# An antibody Fv against ubiquitin-related modifier 1 homolog

The target is ubiquitin-related modifier 1 homolog from Mesangiospermae. All structures and binding effects here come from computation, and none is an experimental observation.

Target sequence: MLLFLLVSKLCRFSDMKLTVEFGGGLELLCNSVKIHNVNVELQSGAEKLTMKDLLSWIRTNLIKERPEMFMKGDTVRPGVLALVNDCDWELSGQLDTTLEEKDVVVFISTLHGG

Starting design: VH: EVQLVQSGAEVKKPGSSVKVSCKASGGSFRNYFISWVRQAPGQGLEWMGVILPILGLTDYAQKFQGRVTITADESTSTAYMELSSLRSEDTAVYYCARAPIDEGIGPFDYWGQGTLVTVSS VL: NFMLTQPHSVSESPGKTVTISCTRSSGSIFFDGAQWYQQRPGSAPTTVIYRDDERPSGVPDRFSGSIDSSSNSASLTISGLKTEDEADYYCQSFSYSLATIVFGGGTKLTVL

Here is the predicted structure of the unmutated complex.
Amino acid sequence: MLLFLLVSKLCRFSDMKLTVEFGGGLELLCNSVKIHNVNVELQSGAEKLTMKDLLSWIRTNLIKERPEMFMKGDTVRPGVLALVNDCDWELSGQLDTTLEEKDVVVFISTLHGG
Amino acid sequence: EVQLVQSGAEVKKPGSSVKVSCKASGGSFRNYFISWVRQAPGQGLEWMGVILPILGLTDYAQKFQGRVTITADESTSTAYMELSSLRSEDTAVYYCARAPIDEGIGPFDYWGQGTLVTVSS
Amino acid sequence: NFMLTQPHSVSESPGKTVTISCTRSSGSIFFDGAQWYQQRPGSAPTTVIYRDDERPSGVPDRFSGSIDSSSNSASLTISGLKTEDEADYYCQSFSYSLATIVFGGGTKLTVL
């Protein structure tokens, strides 16, 4: 029991497994798949994955068409909500929000703004 | 090349104990978990427990809690598994297997050759 | 605790492709990961796939692994079957929260 717990808290892995979910029509950019279980590789020596890193990964690996409907520059397009474990990312540092193993990240298009 | 070399086959009476050794060579012992896995004749693989030798920390499968003791000697790069109160159903081949600490506790990269323990009256 | 369910046996002809399934009863096999071990008769197991789809050095690229999150399963696929592939194959997964390592029941692969 103690060894498994210690390892789960202290060991670093070369990748991070997350759930990414799309809503409000954003799923259409990803072949209409709403929920994605993704394995994101960390850069060599990196300790944590940030939302900026995840967005870059999503653009490259999940978005199949019209990336401008999801992103503007390095961040989400205005009118897209970003939630990490049901909490708006505004409360945790937006692009600098650090992610943990098994986090659930949700992007929802709201139709206003933009 | 990495090798895990286990001690030889043993024949035991019911109620006794057995201690199997697993010596690592050709690689580092420090950065590996050592697990013990057994296989009864004609049966599948069954995990028994694990040690992280650098910290001396262990965990055991619920089924073996109280009967199994896993230890390690860093100076000789040797892990040990002792199973007490032996029964005929403990007749099995006992394997050690290692997992690199940076890959996690479960991904075994190398297995010992196995040690047959026969428990009979 | 959870269980890993494999078919008892599979068979296929040399040169063909076989897929061995491994379904996890509870908790996510995607998040916890899966390993595959090959055991030839009279021999110790050897690792053919770890961390879902990684091959150790020396394992031919005709061995591949995958995860299907929707069915909570792992698969081992062996293409270009050879007679030396005839062995028992075990999947394995683990859980840090349950403090356990679990093997599937094993699949006997026969190459006809």
């Amino acid at each position: 029991m103690l060894l498994f717990l210690l390892v789960s808290k202290l060991c670093r892995f070369s990748d991070m497994k997350l759930t990414v979910e799309f809503g409000g029509g954003l799923e259409l950019l990803c072949n209409s798949v709403k929920i994605h279980n993704v394995n994101v590789e960390l850069q060599s020596g990196a300790e944590k994955l940030t939302m900026k890193d995840l967005l870059s990964w999503i653009r490259t690996n999940l978005i199949k068409e019209r990336p401008e409907m999801f992103m503007k520059g390095d961040t989400v397009r205005p009118g897209v909500l970003a939630l990490v474990n049901d909490c708006d990312w505004e409360l945790s540092g937006q692009l600098d929000t650090t992610l943990e193993e098994k986090d659930v990240v949700v992007f929802i298009s709201t139709l206003h703004g933009g | 090349e990495v090798q895990l070399v286990q001690s030889g086959a043993e024949v035991k009476k019911p109620g006794s104990s057995v201690k199997v050794s697993c010596k690592a060579s050709g690689g580092s012992f420090r950065n590996y978990f050592i697990s013990w896995v057994r296989q009864a004749p004609g049966q599948g693989l069954e995990w028994m427990g694990v040690i992280l030798p650098i910290l001396g920390l262990t965990d055991y499968a619920q089924k073996f809690q109280g009967r199994v003791t896993i230890t390690a000697d860093e100076s000789t790069s040797t892990a040990y598994m002792e199973l007490s109160s032996l029964r005929s159903e403990d007749t099995a081949v006992y394997y050690c297997a290692r997992a690199p600490i940076d890959e996690g506790i479960g991904p075994f990269d190398y297995w010992g050759q196995g040690t047959l323990v026969t428990v009979s009256s | 605790n959870f269980m890993l369910t494999q078919p008892h046996s599979v068979s296929e002809s040399p040169g063909k492709t076989v897929t061995i399934s491994c379904t996890r009863s509870s908790g996510s096999i995607f998040f916890d990961g899966a390993q595959w071990y090959q055991q030839r008769p009279g021999s110790a197991p050897t690792t053919v796939i770890y961390r879902d789809d990684e091959r150790p050095s020396g394992v031919p690229d005709r061995f591949s692994g995958s995860i299907d999150s929707s069915s909570n399963s792992a698969s081992l696929t062996i293409s270009g079957l050879k007679t030396e592939d005839e062995a028992d194959y075990y999947c394995q997964s683990f859980s840090y929260s349950l403090a356990t390592i679990v093997f599937g029941g094993g699949t006997k692969l026969t190459v006809l």

Numbering is sequential along each chain. Binder residues are marked VH or VL, and unmarked residues belong to the target.

The starting design sits across two surfaces. Leu3, Phe4 and Val7 of the target's N-terminal helix meet a hydrophobic patch that includes VH Phe33, VH Trp47, VH Ile105 and VL Tyr96, while VH Asp59 hydrogen-bonds to the backbone where that helix begins. On the target's strands, VL Phe30 and VL Phe31 lie against Lys17 and its neighbours, VL Arg51 pairs with Asp15, and VL Asp52 pairs with Lys17.

## The helix tip and the strands

Problem: What happens with VH D59F + D102E, in CDR-H2 and CDR-H3?

Solution: The pair is predicted to weaken binding sharply. VH Asp59 had hydrogen-bonded to the backbone from Met1 to Phe4, and VH Asp102 had grazed Arg12 and Phe13, but the variant cannot be placed reliably. A carboxylate suits the free amides at a helix start and a phenyl ring does not, though either mutation could be responsible.

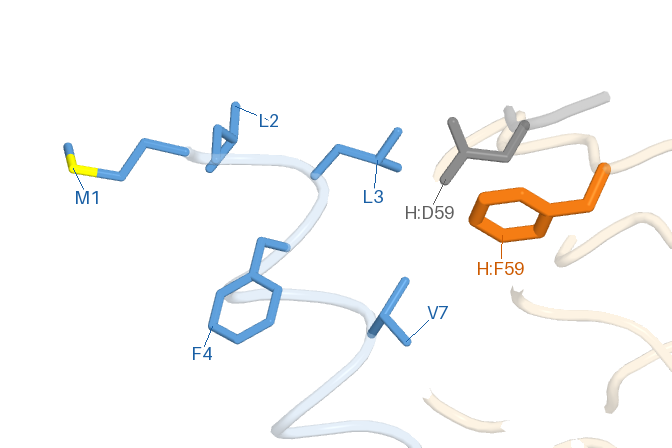
VH D59F near target Met1 to Phe4 and Val7, with the old side chain gray, the new one orange and the target blue. The close-ups each come from a single predicted structure, whose polar contacts are dashed; some don't hold up in repeat predictions, and the text doesn't count them.

Problem: How does VH I105W + VL F30Y, in CDR-H3 and CDR-L1, compare with the start?

Solution: It is predicted to diminish binding greatly. VH Ile105 had rested on Leu3 and Phe4, and VL Phe30 on Lys17, Asn37 and Val38. No dependable complex emerges now. Both side chains grow, so crowding at either site is plausible.

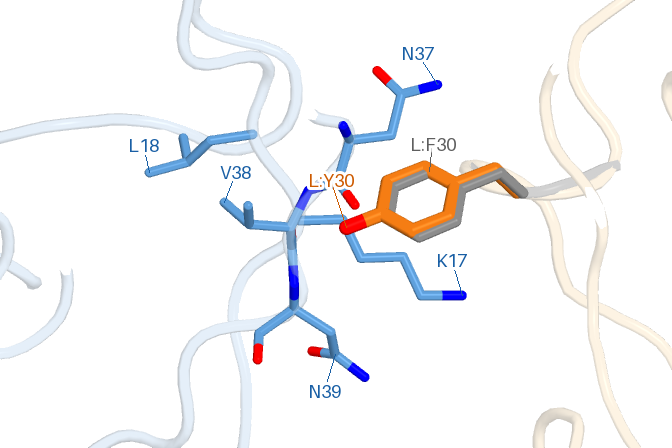
VL F30Y overlaid on the earlier pose, beside target Lys17, Leu18 and Asn37 to Asn39.

## CDR-H3 and the light-chain loops

Problem: What does VH D102P do alone?

Solution: This mutation is predicted to weaken binding severely, and the binder's position becomes uncertain. The aspartate's faint contacts with Arg12 and Phe13 do not explain so large an effect. Proline may restrict the loop unfavorably in this particular sequence.

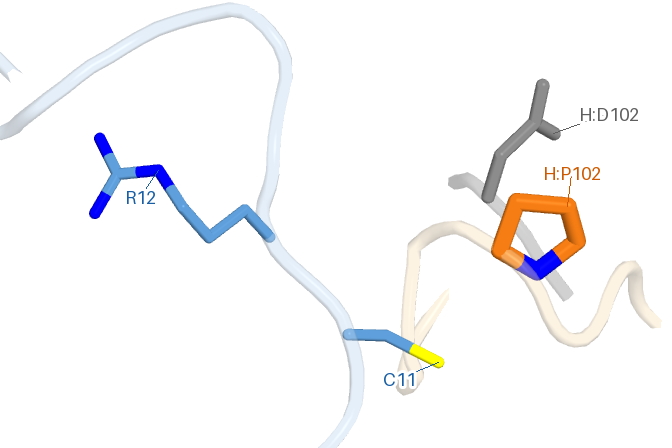
VH D102P beside target Cys11 and Arg12.

Problem: What follows from VL F94V in CDR-L3?

Solution: Predicted binding stays about level. The phenylalanine had no lasting contact with the target, whereas valine meets Phe4, and VH Ile105 now reaches Val7. Extra contacts need not bring an advantage, and the mutation is not kept.

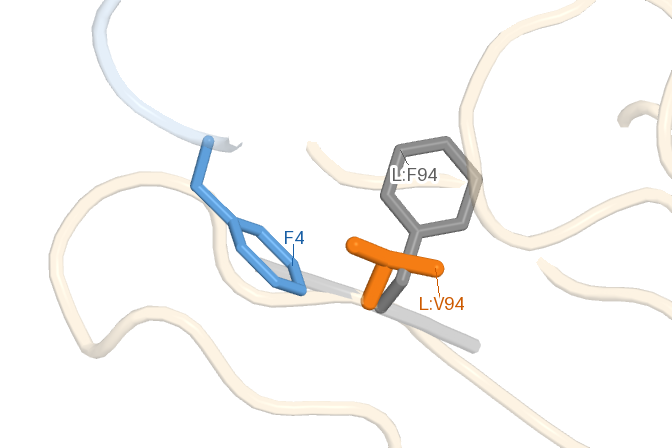
VL F94V beside target Phe4.

Problem: And VH I105P + VL D52Y, in CDR-H3 and CDR-L2?

Solution: Together they are predicted to diminish binding steeply, leaving no trustworthy pose. Tyrosine lacks the charge that paired VL Asp52 with Lys17, and proline may reshape the loop where VH Ile105 met Leu3 and Phe4. The trial cannot separate these effects.

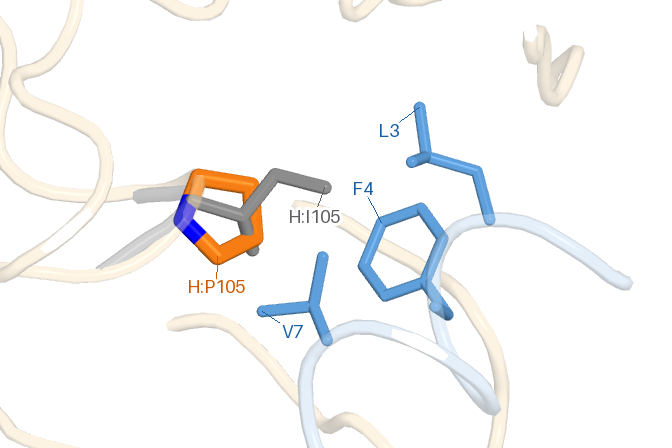
VH I105P overlaid on the earlier pose, with target Leu3, Phe4 and Val7.

## CDR-H2 and CDR-L1

Problem: How does CDR-H2 respond to VH L52F + D59I?

Solution: The combination is predicted to weaken binding greatly, and its placement is unresolved. Both original residues touched Leu3. Isoleucine cannot reproduce the aspartate's hydrogen bonds to the helix backbone, and the larger ring at VH position 52 may also fit poorly.

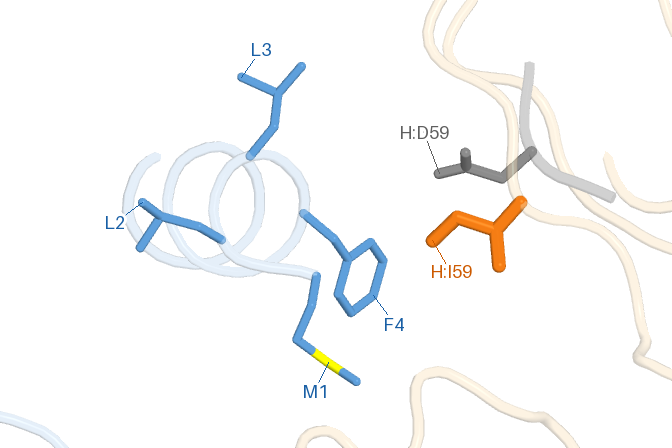
VH D59I with target Met1, Leu2, Leu3 and Phe4.

Problem: What if VH I51R puts a positive charge in the same loop?

Solution: Binding is predicted to be essentially unchanged. Either side chain only brushes Leu3, which may explain the tolerance. VH Val50 shifts from Leu3 to Phe4, VH Leu57 gains Leu2, and VH Ile105 loses Leu3. The mutation is left behind.

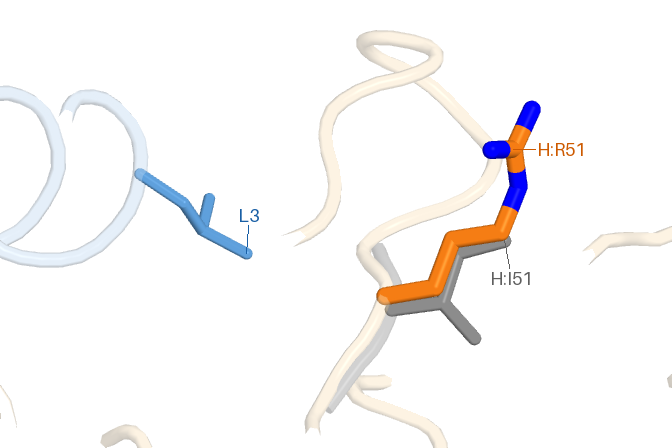
VH I51R beside target Leu3.

Problem: What is the effect of VL F30S in CDR-L1?

Solution: Serine is predicted to diminish binding heavily, with no convincing complex. The phenylalanine lay against Lys17, Asn37 and Val38 and made a backbone hydrogen bond with Lys17. Serine could in principle keep that bond, so the missing ring surface is the likelier cause.

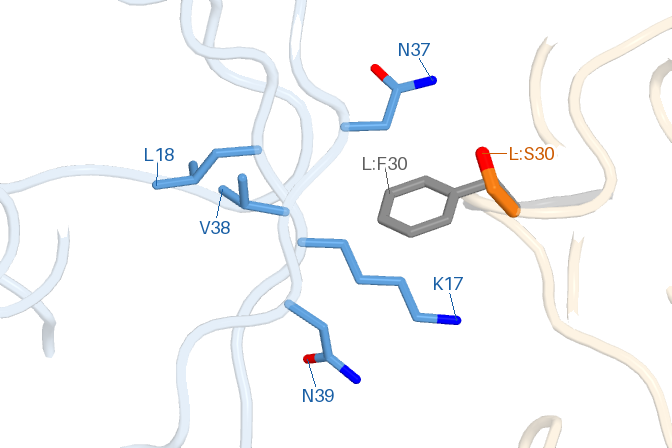
VL F30S overlaid on the earlier pose, with target Lys17, Leu18 and Asn37 to Asn39.

## Along the hydrophobic helix

Problem: How does VH L57T in CDR-H2 fare?

Solution: It makes little difference to predicted binding. Threonine keeps the leucine's contact with Leu3 and adds Leu2, while VL Ser69 stops packing against Asn37. A smaller, partly polar residue seems acceptable here, but the start remains the best design so far.

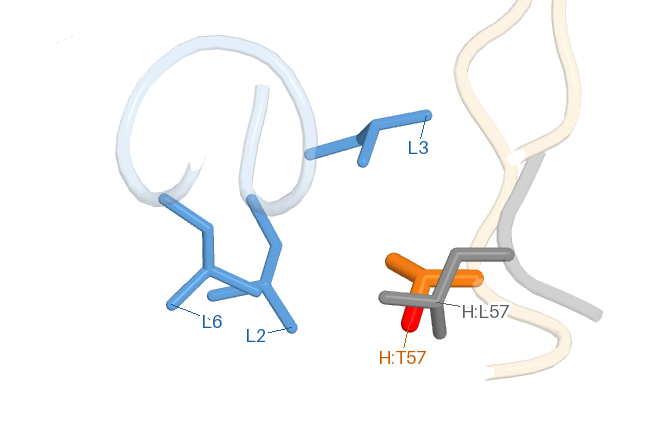
VH L57T with target Leu2, Leu3 and Leu6.

Problem: What comes of VH F33V in CDR-H1?

Solution: Valine is predicted to strengthen binding, making this the best design so far. The ring had pressed on Leu3 and Val7, which valine only skims. Elsewhere VH Val50 gains Phe4, VH Leu57 gains Leu2, and VH Ile101 gains Leu10. VH Asp59 loses its hydrogen bond to Leu2, and both it and VH Ile105 lose packing against Leu3. Removing bulk may let the helix settle differently.

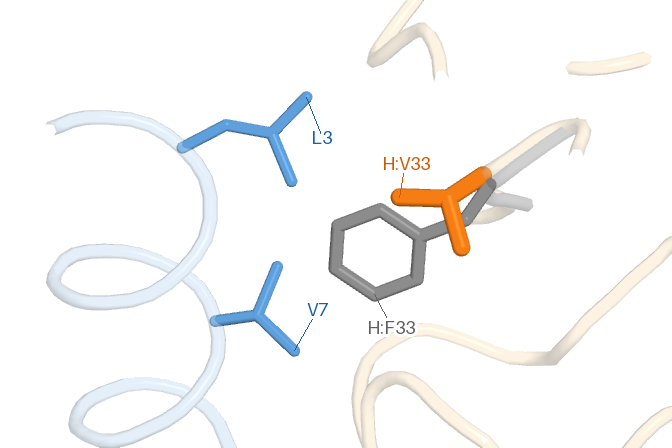
VH F33V with target Leu3 and Val7, the old binder overlaid on the new pose.

Problem: With that valine in place, what does VH D102P + VL Y96F, in CDR-H3 and CDR-L3, do?

Solution: The pair is predicted to boost binding, and both mutations carry forward. VH Pro102 keeps the backbone-to-backbone hydrogen bond that the aspartate now made with Arg12, though not its packing. VL Phe96 retains Phe4, Val7 and Ser8 and adds Cys11, perhaps because a ring without a hydroxyl suits this largely nonpolar face. VL Ile101 leaves Phe4, and VL Arg51 approaches the like-charged Lys17.

The same proline alone was very unfavorable in the starting design, so its effect appears to depend on context. Neither mutation can take sole credit here.

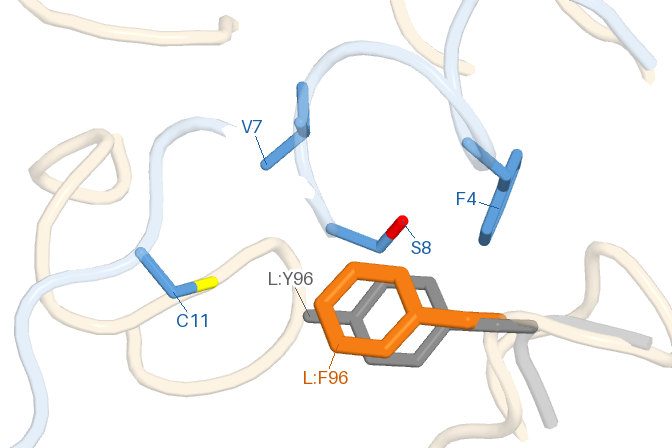
VL Y96F with target Phe4, Val7, Ser8 and Cys11.

## Around target Phe4

Problem: Where does VL R51N + A99Y, in CDR-L2 and CDR-L3, lead?

Solution: It is predicted to weaken binding drastically, and no reliable pose remains. VL Arg51 had lain against Phe13 and formed salt bridges with Asp15 and Glu101, which neutral asparagine cannot make. Tyrosine may also be too large for the place VL Ala99 held beside Phe4.

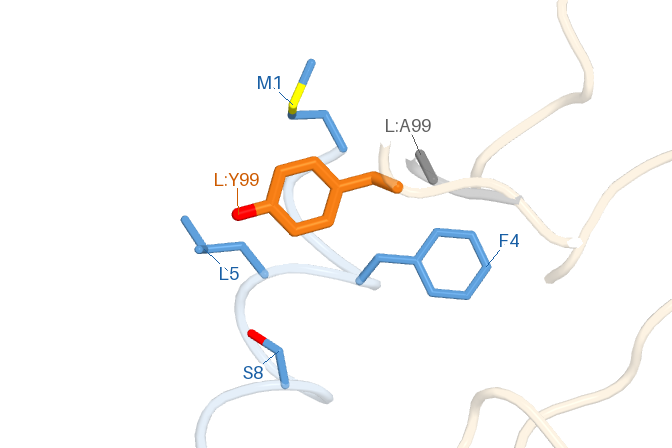
VL A99Y with target Met1, Phe4, Leu5 and Ser8.

Problem: What if one side chain shrinks and another grows, as in VH D59A + VL A99I?

Solution: The exchange is predicted to diminish binding greatly. Both original residues touched Phe4, and VH Asp59 also touched Met1, but the new contacts cannot be assigned. Losing the carboxylate, crowding the helix with isoleucine, or both could account for this.

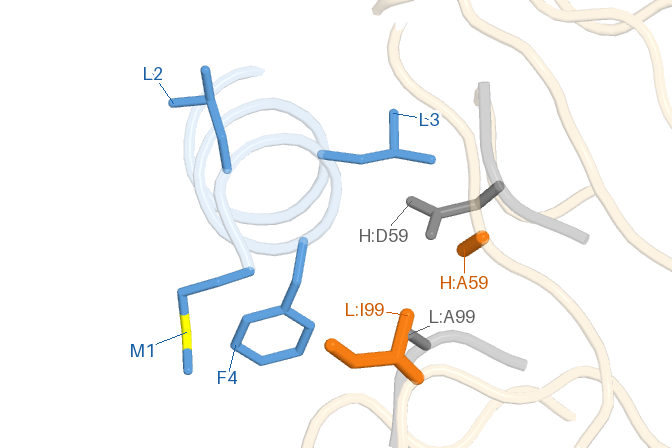
VH D59A + VL A99I with target Met1 to Phe4.

Problem: How does VH I105Y in CDR-H3 behave alone?

Solution: Tyrosine is predicted to weaken binding sharply. Isoleucine had fitted against Phe4 and Val7, and the variant has no well-defined position. The site probably prefers a medium-sized aliphatic residue, which agrees with the paired trials containing tryptophan and proline.

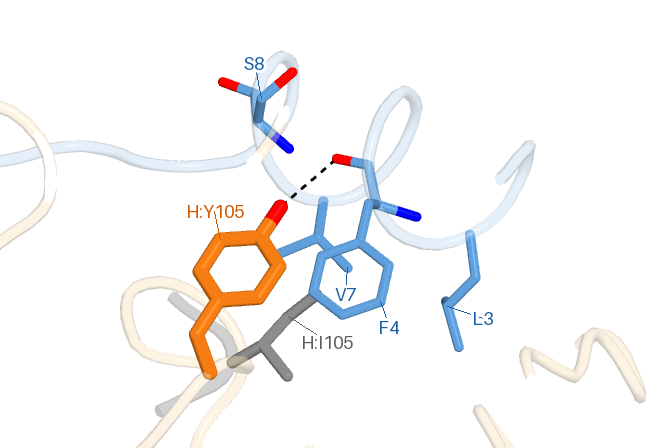
VH I105Y with target Leu3, Phe4, Val7 and Ser8.

Problem: What results from VL R51Y + F96S?

Solution: These mutations are predicted to diminish binding severely. VL Tyr51 holds no steady contact, giving up Phe13 and the salt bridges with Asp15 and Glu101. VL Ser96 merely grazes Phe4 and Ser8, where the ring had extended from Phe4 to Cys11, and VH Val50 loses Phe4. Charge pairing and packing suffer together, so their shares are unknown.

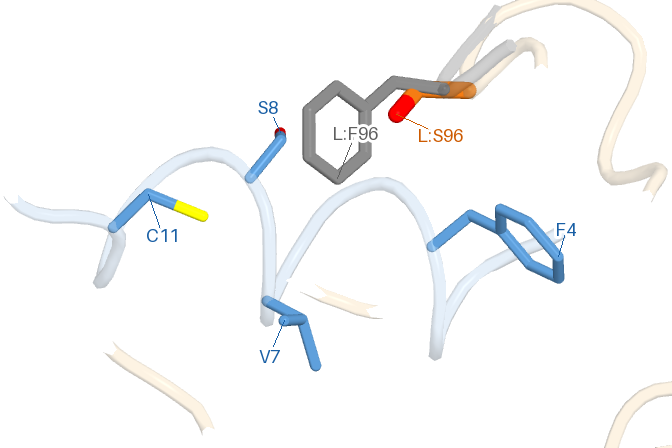
VL F96S with target Phe4, Val7, Ser8 and Cys11.

Problem: What about VH D59W on its own?

Solution: Tryptophan is predicted to weaken binding by a wide margin. The aspartate had sat against Met1 and Phe4, and no credible arrangement replaces that one. Every variant with a nonpolar residue here, large or small, fares badly, suggesting that the helix tip favors a small acidic group. Only this trial isolates the position.

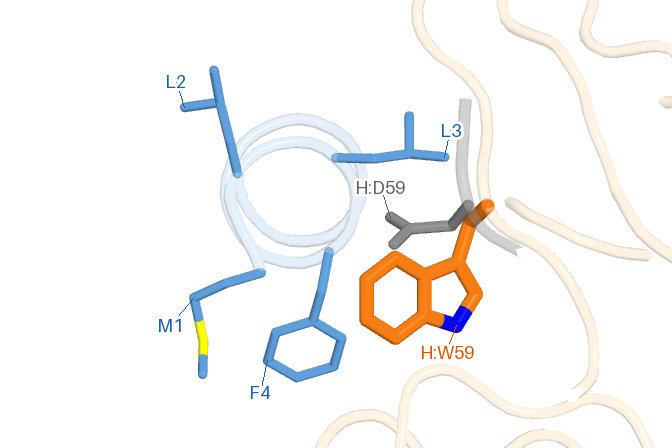
VH D59W with target Met1, Leu2, Leu3 and Phe4.

## CDR-L2 and the strands

Problem: What does the charge reversal VL E54K in CDR-L2 do?

Solution: Lysine is predicted to boost binding, and it is kept. The glutamate had no stable partner, whereas lysine forms salt bridges with Asp15 and Glu41. VL Ala99 also regains Met1. The likely reason is that a positive charge complements this acidic patch.

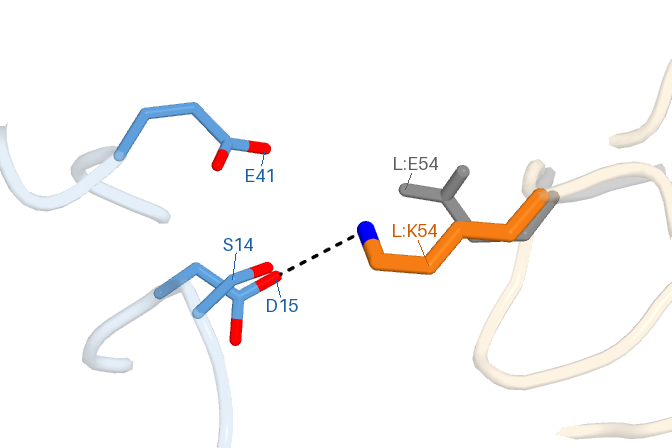
VL E54K with target Ser14, Asp15 and Glu41.

## The whole interface

The best design overall carries VH F33V + D102P and VL E54K + Y96F. Together these are predicted to strengthen binding greatly over the start, with a confidently modelled interface.

Final design: VH: EVQLVQSGAEVKKPGSSVKVSCKASGGSFRNYVISWVRQAPGQGLEWMGVILPILGLTDYAQKFQGRVTITADESTSTAYMELSSLRSEDTAVYYCARAPIPEGIGPFDYWGQGTLVTVSS VL: NFMLTQPHSVSESPGKTVTISCTRSSGSIFFDGAQWYQQRPGSAPTTVIYRDDKRPSGVPDRFSGSIDSSSNSASLTISGLKTEDEADYYCQSFSFSLATIVFGGGTKLTVL

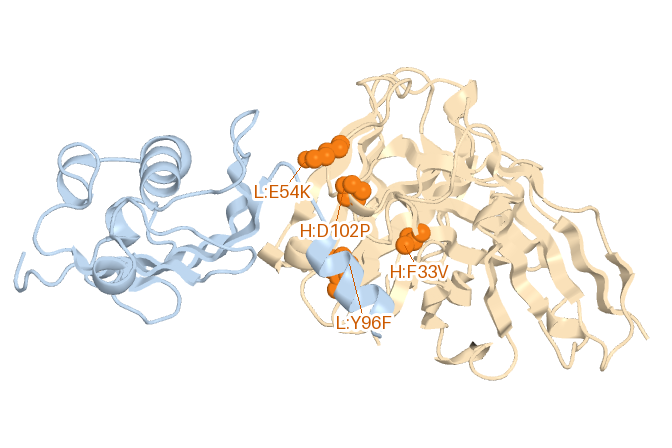
The final complex, with the target pale blue, the binder pale orange and side chains that differ from the start as orange spheres.

Along the target helix, the predictions favor nonpolar side chains of the appropriate size: valine at VH 33, isoleucine at VH 105 and, on evidence from paired mutations, phenylalanine at VL 96 and alanine at VL 99. VH Trp47 and VH Val50 help enclose Phe4, and the helix tip favors aspartate at VH 59. On the strands, they favor the ring of VL Phe30 and matched charges, with VL Arg51 and VL Lys54 facing the acidic residues and VL Asp52 facing Lys17.

VH 51, VH 57 and VL 94 tolerate the substitutions tried, while proline at VH 102 is supported only alongside VH Val33 and VL Phe96. The predictions argue against adding bulky aromatics around Leu3 and Phe4, putting a nonpolar residue at VH 59, reducing the contacting VL rings to serine, or removing the charges that pair CDR-L2 with the target.